Client: The target is the serine-protein kinase RsbW from Thermotogota: MTERLSIEFNAIIDHVRVIRGALRSFLRSKEINATQVFDTELALSEAVVNVIKHTYRFEPTQTVYLTILWEPEERACTFLLEDSGKTVSPEKMLSRDLDDLKDHGLGVYIIKSLMDEVTYSPREDGSGNRLTMKKRFRP

The starting binder is a nanobody: QVQLQESGGGLVQAGGSLRLSCKASGILVSFILTTWYRQAPGKERELVALISAGGRPNTVDSVKGRFTISRDNVQNTVYLEMNNLKPEDTAVYYCNAIDRDTWAQYWGQGTQVTVSS

Predicted complex (target, then binder):
Amino acid sequence: MTERLSIEFNAIIDHVRVIRGALRSFLRSKEINATQVFDTELALSEAVVNVIKHTYRFEPTQTVYLTILWEPEERACTFLLEDSGKTVSPEKMLSRDLDDLKDHGLGVYIIKSLMDEVTYSPREDGSGNRLTMKKRFRP
Amino acid sequence: QVQLQESGGGLVQAGGSLRLSCKASGILVSFILTTWYRQAPGKERELVALISAGGRPNTVDSVKGRFTISRDNVQNTVYLEMNNLKPEDTAVYYCNAIDRDTWAQYWGQGTQVTVSS
Repeated sequence: MTERLSIEFNAIIDHVRVIRGALRSFLRSKEINATQVFDTELALSEAVVNVIKHTYRFEPTQTVYLTILWEPEERACTFLLEDSGKTVSPEKMLSRDLDDLKDHGLGVYIIKSLMDEVTYSPREDGSGNRLTMKKRFRP
Repeated sequence: QVQLQESGGGLVQAGGSLRLSCKASGILVSFILTTWYRQAPGKERELVALISAGGRPNTVDSVKGRFTISRDNVQNTVYLEMNNLKPEDTAVYYCNAIDRDTWAQYWGQGTQVTVSS
């Protein structure tokens, strides 16, 4: 059956380490090997840092919302990372994602390299942005 | 202690090829995420390619189809194969590694690539 873990936290960089620990424990419980655990932790860490640094500009009172979905038959995780920042058009999101000459583009390339699927969209209620990331784990 | 040693740079004519090597010691290349960066004079350092600890390669759009990153676990080396080189590829190329277990980051010393027209 699908498992769901939802975590809400302030936009404080030190919380990235806590989120990494939680993810590591979760993935270990699914017997995912250390290399795939690291790749997933790194991608999620880069995504969370991007929200804190670029969307929230290090304003610590802002809230980050993370949902982790586990699908046991597919052996896959889906991460929904949501913020309350200003909504941007999908065209502008794609332009930022393709900017390989800027420092903030490094995290996007890492995320895309380590995840099987990466999608930016507005949150359903229009209150911010959603990054959806999916990883399928090999046995 | 972990060290990265780049090699394989040099002078090459436009349209030519080079293969850069990043040999790791003190850690296995299967335990690190390896990234190749480059920096031209007066410009910011930019990512060129990476290979995950799990072995998945990726290259940035500006070099896609010309550069290939690969890994040899027996030689404990990550390679950047650069084909159809252009003068704008002239830069110092650096390898970077992130240890999957400790999250420590390591840099090589860099290797110069110069592409003449």

What does the site look like?

Consultant: It is mostly helical. Target F38 and L42 form a hydrophobic patch under binder L33, I98 and W103, bordered by the target's polar R20, T35, D39 and E41. A second target stretch, from L106 to L114, meets mainly CDR2 and the framework. Numbering is sequential along each chain, with no antibody scheme. Nothing here is measured; structures and binding outcomes alike are computed predictions.

Client: Is binding preserved, improved or reduced following I98->L?

Consultant: Reduced, by prediction. In CDR3, leucine touches target F38 and L42 just as isoleucine does, but the binder's framework loses its packing on target L106, and binder Y37 meets target H104 instead. The different branching may alter how the nanobody sits. The start remains the incumbent, the best design so far.

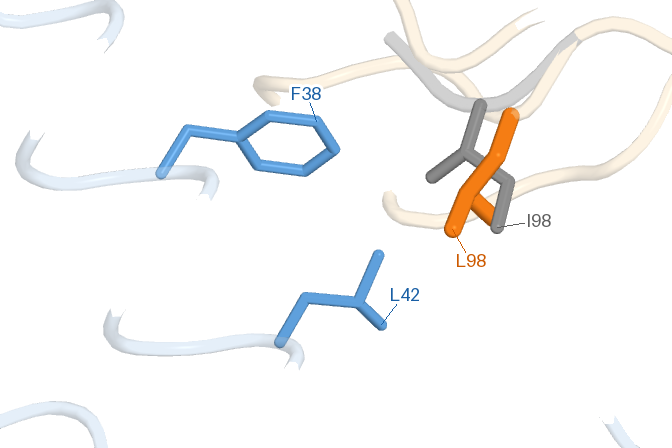
I98->L beside target F38 and L42, with the old side chain gray, the new one orange and target residues blue. Here and below, any dashes link polar atoms that lie close in one sampled model; the text counts only contacts that most of the models share.

Client: How would you rate R100->K?

Consultant: Harmful, most likely. This CDR3 arginine lies against target F38 and hydrogen-bonds to target T35. Lysine keeps the charge and the packing but drops that bond, and new CDR2 bonds to target D39 apparently fail to compensate.

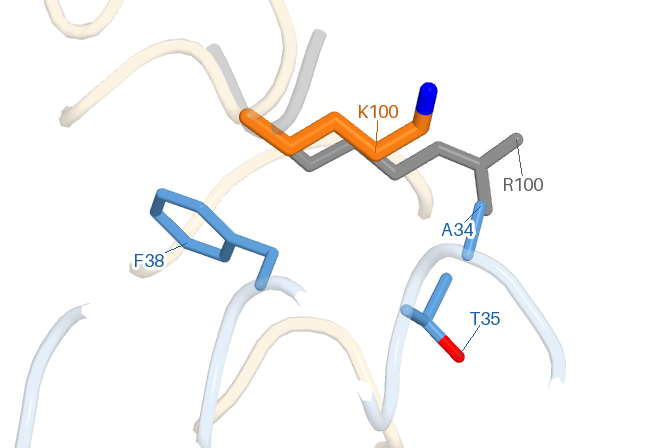
R100->K with target A34, T35 and F38.

Client: True or false: N58->D with I98->S would cost some binding.

Consultant: True, and the predicted loss is large. In the incumbent, CDR2's N58 hydrogen-bonds to target S113, while binder I98 covers the hydrophobic patch. The mutant cannot be placed reliably. An added charge or lost hydrophobic surface could be responsible, but the two can't be separated.

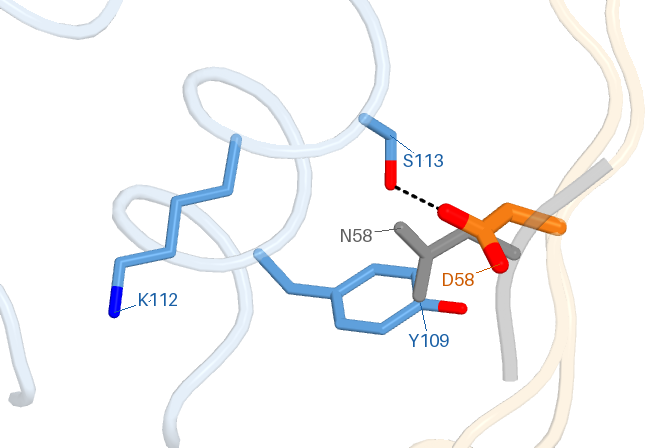
N58->D with target Y109, K112 and S113.

Client: What is the expected outcome of S30->N with G54->S?

Consultant: Likely improved, and this becomes the incumbent. Position 30 in CDR1 has no steady contact either way. In CDR2, glycine only grazes target T35 and D39, whereas serine rests on T35 and hydrogen-bonds to D39 through both backbone and side chain. The pose shifts: binder S52 also bonds to D39, and binder I32 reaches the hydrophobic patch. Small hydroxyls suit a carboxylate, so S54 is the plausible contributor, though it isn't tried alone.

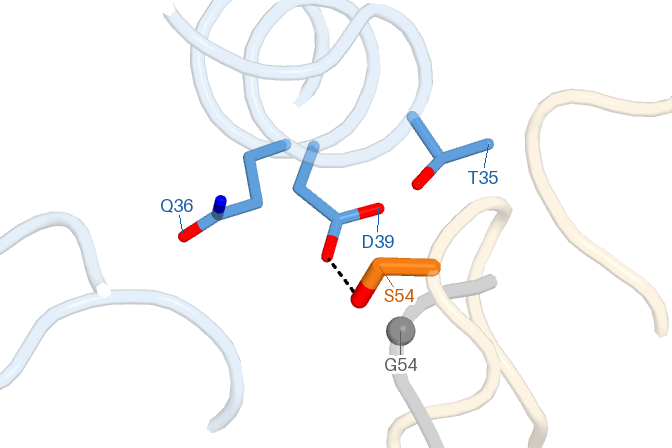
G54->S with target T35, Q36 and D39.

Client: If the incumbent acquires S54->Q and W103->D, which way does binding move?

Consultant: Sharply downward, most likely, and no dependable pose emerges. The swaps remove the hydroxyl that bonds to target D39 and the CDR3 ring that spans target R20, E41, L42 and S45. Either loss could matter.

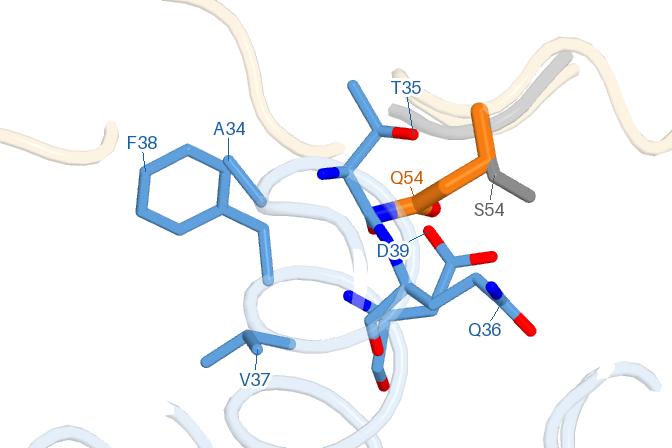
S54->Q laid onto the earlier design's pose, near target T35, Q36, F38 and D39.

Client: Does the L50->F mutant bind less well than the incumbent?

Consultant: No, it is predicted to bind about as well. This CDR2 position keeps target Y109 and I110 and adds S113, while binder R56 loses a bond to the backbone of target L114. There seems to be room for a ring but little reward, so leucine stays.

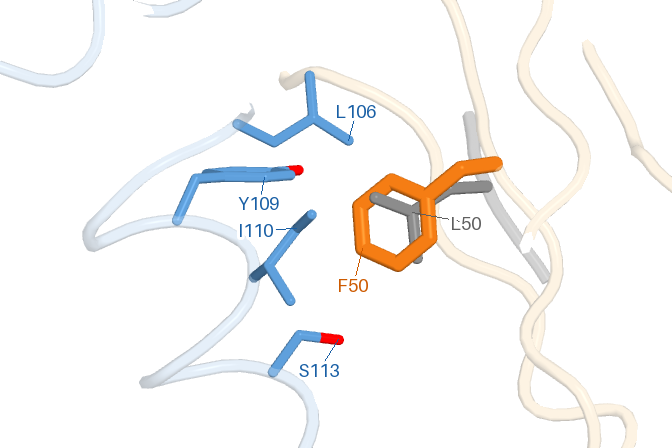
L50->F with target L106, Y109, I110 and S113.

Client: Do S54->E, N58->Y and R100->Y together preserve, improve or reduce binding?

Consultant: They greatly reduce it, in the prediction. Glutamate forms salt bridges with target K135 and R138, but puts a negative charge beside target D39, the serine hydroxyl's former partner. Binder Y58 lies against target Y109 and S113 without asparagine's hydrogen bonds to them, and binder Y100 keeps target F38. New salt bridges evidently need not outweigh repulsion and lost bonds.

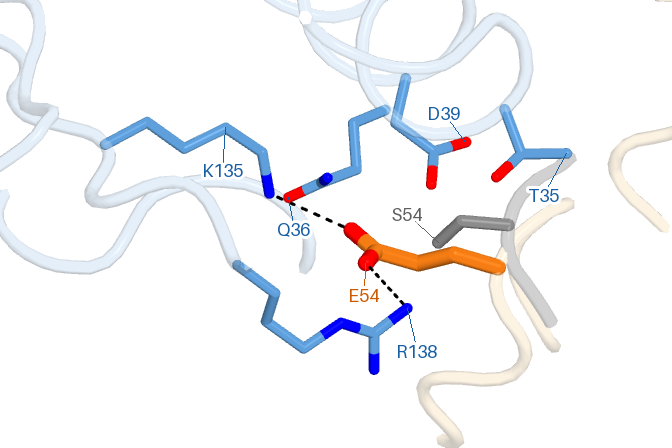
S54->E with target T35, D39, K135 and R138.

Client: How does A53->R rate as a modification?

Consultant: Very harmful, most likely. In the incumbent, this CDR2 alanine bonds through its backbone to target D39. Arginine might look like a partner for that acid, but it may be too bulky where the loop comes so close. With no trustworthy pose, that remains an inference.

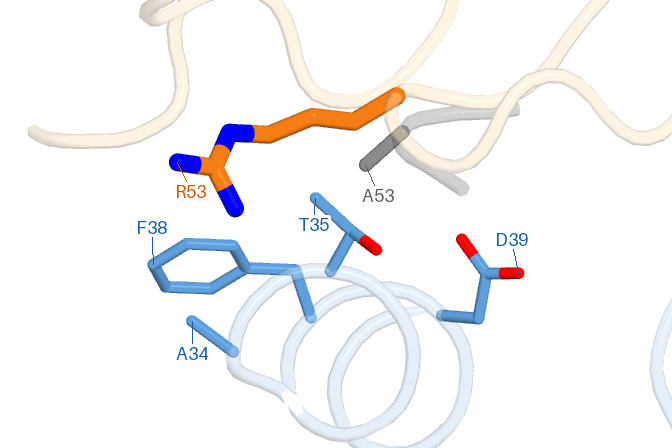
A53->R laid onto the earlier design's pose, near target T35, F38 and D39.

Client: True or false: I32->F with T59->M would cost binding.

Consultant: True, much predicted binding is lost. In CDR1, isoleucine touches target F38 and L42, while phenylalanine finds no stable partner. CDR2's position 59 goes from brushing target Y109 to a backbone bond with it, but binder R56 and N58 lose their bonds to target S113. Neither swap can be blamed alone.

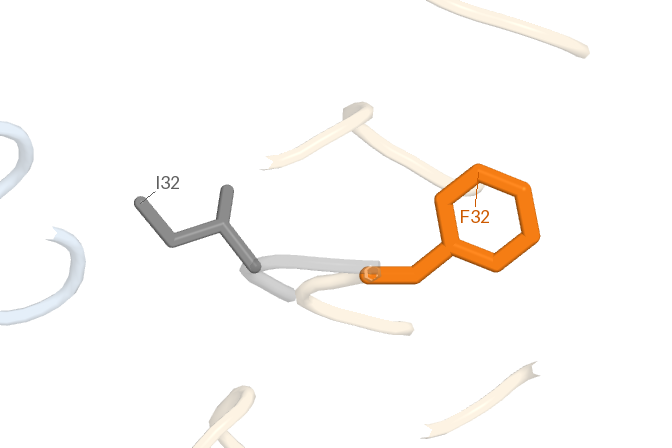
I32->F, with the old binder laid onto the new pose and no target residue near enough to draw.

Client: What should I expect from N58->I with W103->E?

Consultant: Binding is likely much impaired. Isoleucine touches target Y109 and S113, but its side chain cannot hydrogen-bond to them. Glutamate trades tryptophan's broad packing for a salt bridge with target R20, probably a poor exchange on a partly hydrophobic surface.

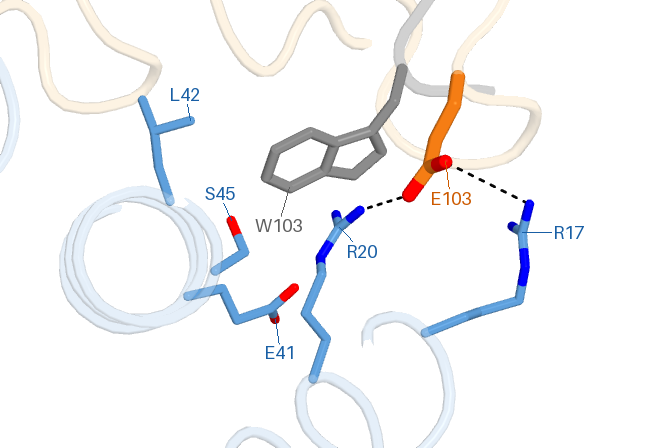
W103->E with target R20, E41, L42 and S45.

Client: Suppose the incumbent takes W103->Y. Where does binding go?

Consultant: Upward, most likely, and the swap is carried forward. Tyrosine gives up target L42 but still lies against target R20, E41 and S45, and adds a hydrogen bond to E41. An aromatic ring with a polar tip seems to suit this charged rim of the patch.

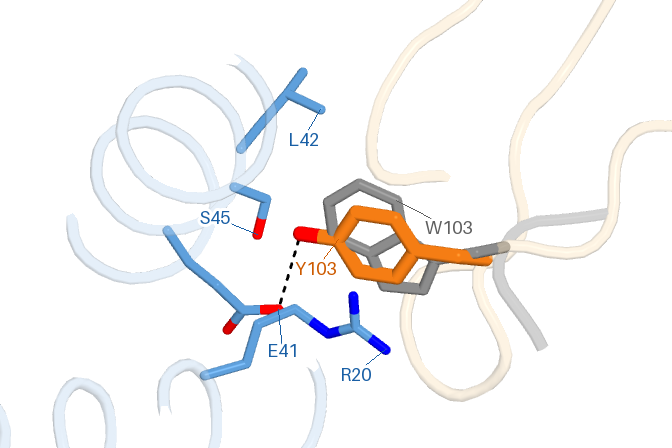
W103->Y with target R20, E41, L42 and S45.

Client: Does a mutant with A53->P, I98->L and R100->V bind less well?

Consultant: No, about equally well as modelled, so the incumbent stands. Binder P53 and V100 both keep target F38 and add L42, which binder L98 just brushes. Binder F31 also reaches F38. Against that, position 53 loses its backbone bond to target D39, binder I32 leaves the patch, and binder Y103 loses its bond to target E41. Gains and losses appear to cancel.

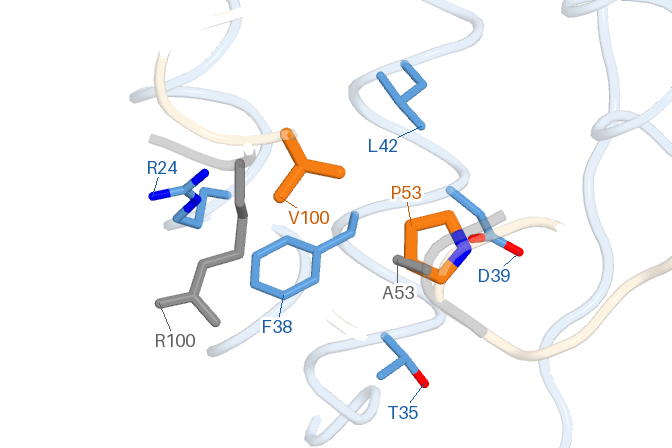
R100->V and A53->P with target R24, T35, F38, D39 and L42.

Client: Is binding preserved, improved or reduced by R100->V alone?

Consultant: Greatly reduced, the prediction says. Valine touches target F38 but here misses L42. The backbone bond from position 100 to target R24 goes, as does binder I32's hold on the patch. Valine seems to depend on accompanying swaps.

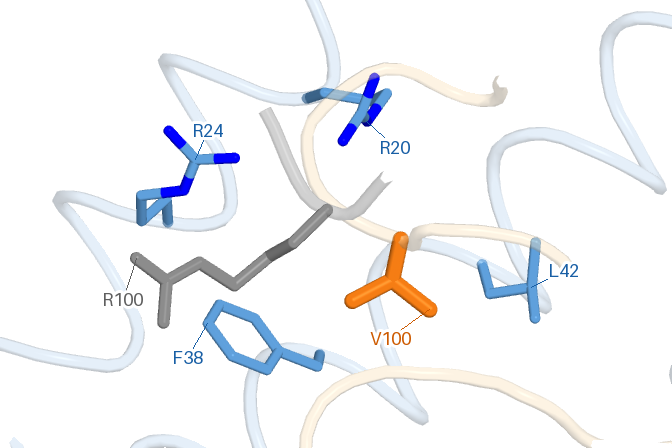
R100->V with target R20, R24, F38 and L42.

Client: How would you rate S52->D with R100->I?

Consultant: Strongly harmful, most likely. In CDR2, serine's hydrogen bond to target D39 gives way to an acid pressed against an acid. Isoleucine keeps target F38 but loses the backbone bond to target R24. Repulsion is a reasonable suspect, though the swap at 100 may contribute.

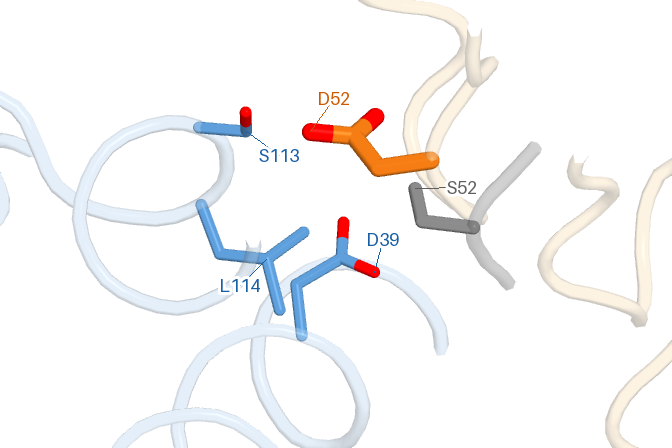
S52->D with target D39, S113 and L114.

Client: True or false: A53->P by itself would cost binding.

Consultant: True, a large loss is expected, and the mutant has no reliable pose. Proline lacks the amide hydrogen that alanine's backbone can offer target D39, and it restricts the loop. On its own, it may gain too little to cover that cost.

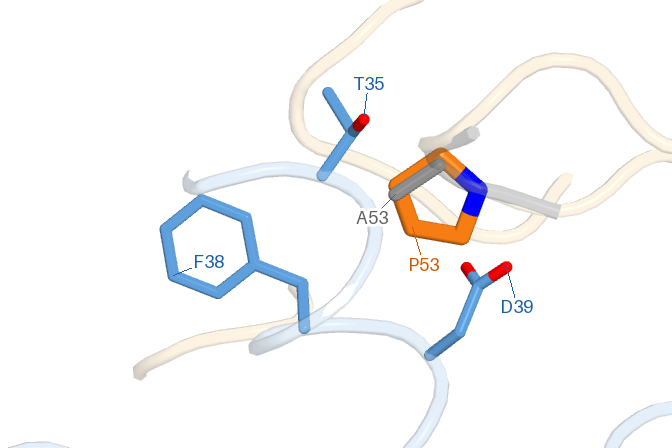
A53->P laid onto the earlier design's pose, near target T35, F38 and D39.

Client: What is the expected outcome of A53->P, R56->I and R100->V together?

Consultant: Likely improved, and all three enter the incumbent. Binder P53 and V100 both settle on target F38 and L42, and binder F31 joins them at F38 as I32 leaves. In CDR2, I56 keeps target L114, giving up a bond to the backbone of target S113 but removing a positive charge near target K135. So two swaps that each fare badly alone belong to a better combination. They may support each other's packing, with charge relief tipping the balance, although R56->I is never isolated.

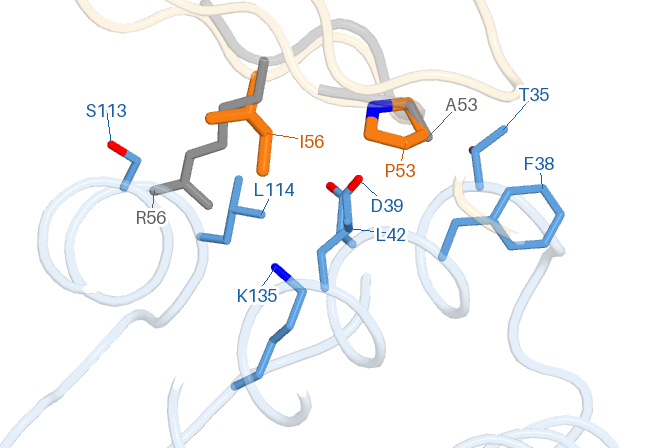
R56->I and A53->P with target F38, D39, L42, L114 and K135.

Client: If it now acquires P57->T and I98->L, which way does binding move?

Consultant: Probably nowhere; the prediction stays about flat, and neither swap is kept. CDR2's position 57 has no lasting contact before or after. Position 98 goes from grazing target L106 to resting on target L42, while binder S52 and N58 lose some packing, perhaps offsetting that.

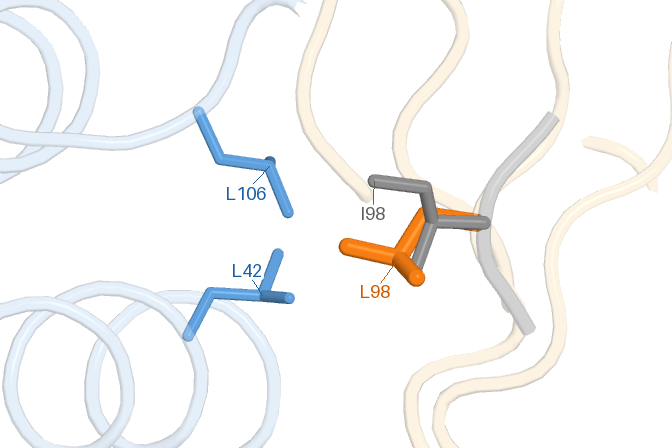
I98->L with target L42 and L106.

Client: Does the mutant with F31->E and A104->E bind less well than the incumbent?

Consultant: Yes, far less well by prediction. CDR1's F31 leans on target F38, and glutamate there loses the contact. Binder D101 gains a salt bridge with target R20 but also nears target E41. CDR3's position 104 makes no steady contact either way, so contacts don't explain any part it plays.

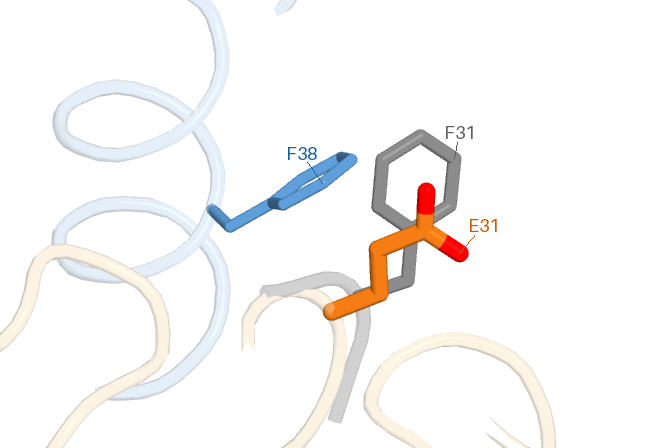
F31->E with target F38.

Client: Which design is best overall?

Consultant: The one carrying S30->N, A53->P, G54->S, R56->I, R100->V and W103->Y. It is predicted to bind far better than the start, with a confidently modelled interface: QVQLQESGGGLVQAGGSLRLSCKASGILVNFILTTWYRQAPGKERELVALISPSGIPNTVDSVKGRFTISRDNVQNTVYLEMNNLKPEDTAVYYCNAIDVDTYAQYWGQGTQVTVSS

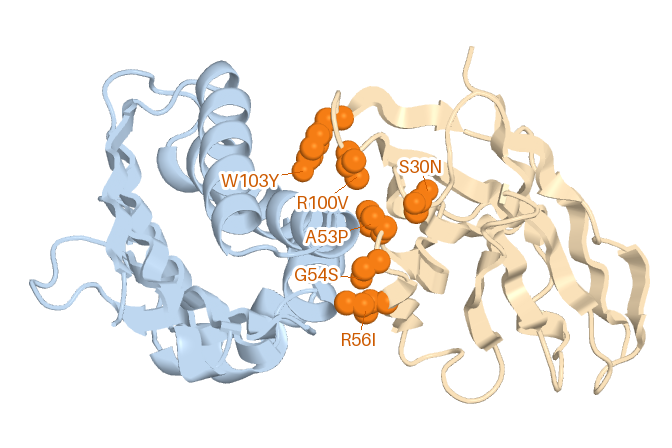
The whole final complex, with the target pale blue, the binder pale orange and side chains that differ from the start as orange spheres.

Client: So what does this target want from a binder?

Consultant: The predictions favor hydrophobic cover over the target's F38 and L42 patch, supplied by binder F31, P53 and V100. The proline and valine are favored as a set with I56, which lies on target L114. Target D39 suits small hydrogen-bond donors, here binder S52 and S54. Target Y109 and S113 pair with the neutral amide of binder N58, with hydrophobic binder L47, L50 and V60 around Y109. At binder 103, the predictions favor an aromatic ring near target R20 and S45, and tyrosine over tryptophan.

They disfavor arginine at binder 53, and P53 or V100 introduced alone. Mutants with acids at binder 31, 52, 54, 58 or 103 all fare much worse, though each carries other swaps too. Above all, they suggest keeping negative charge away from target D39, and not trading packing and hydrogen bonds for a salt bridge.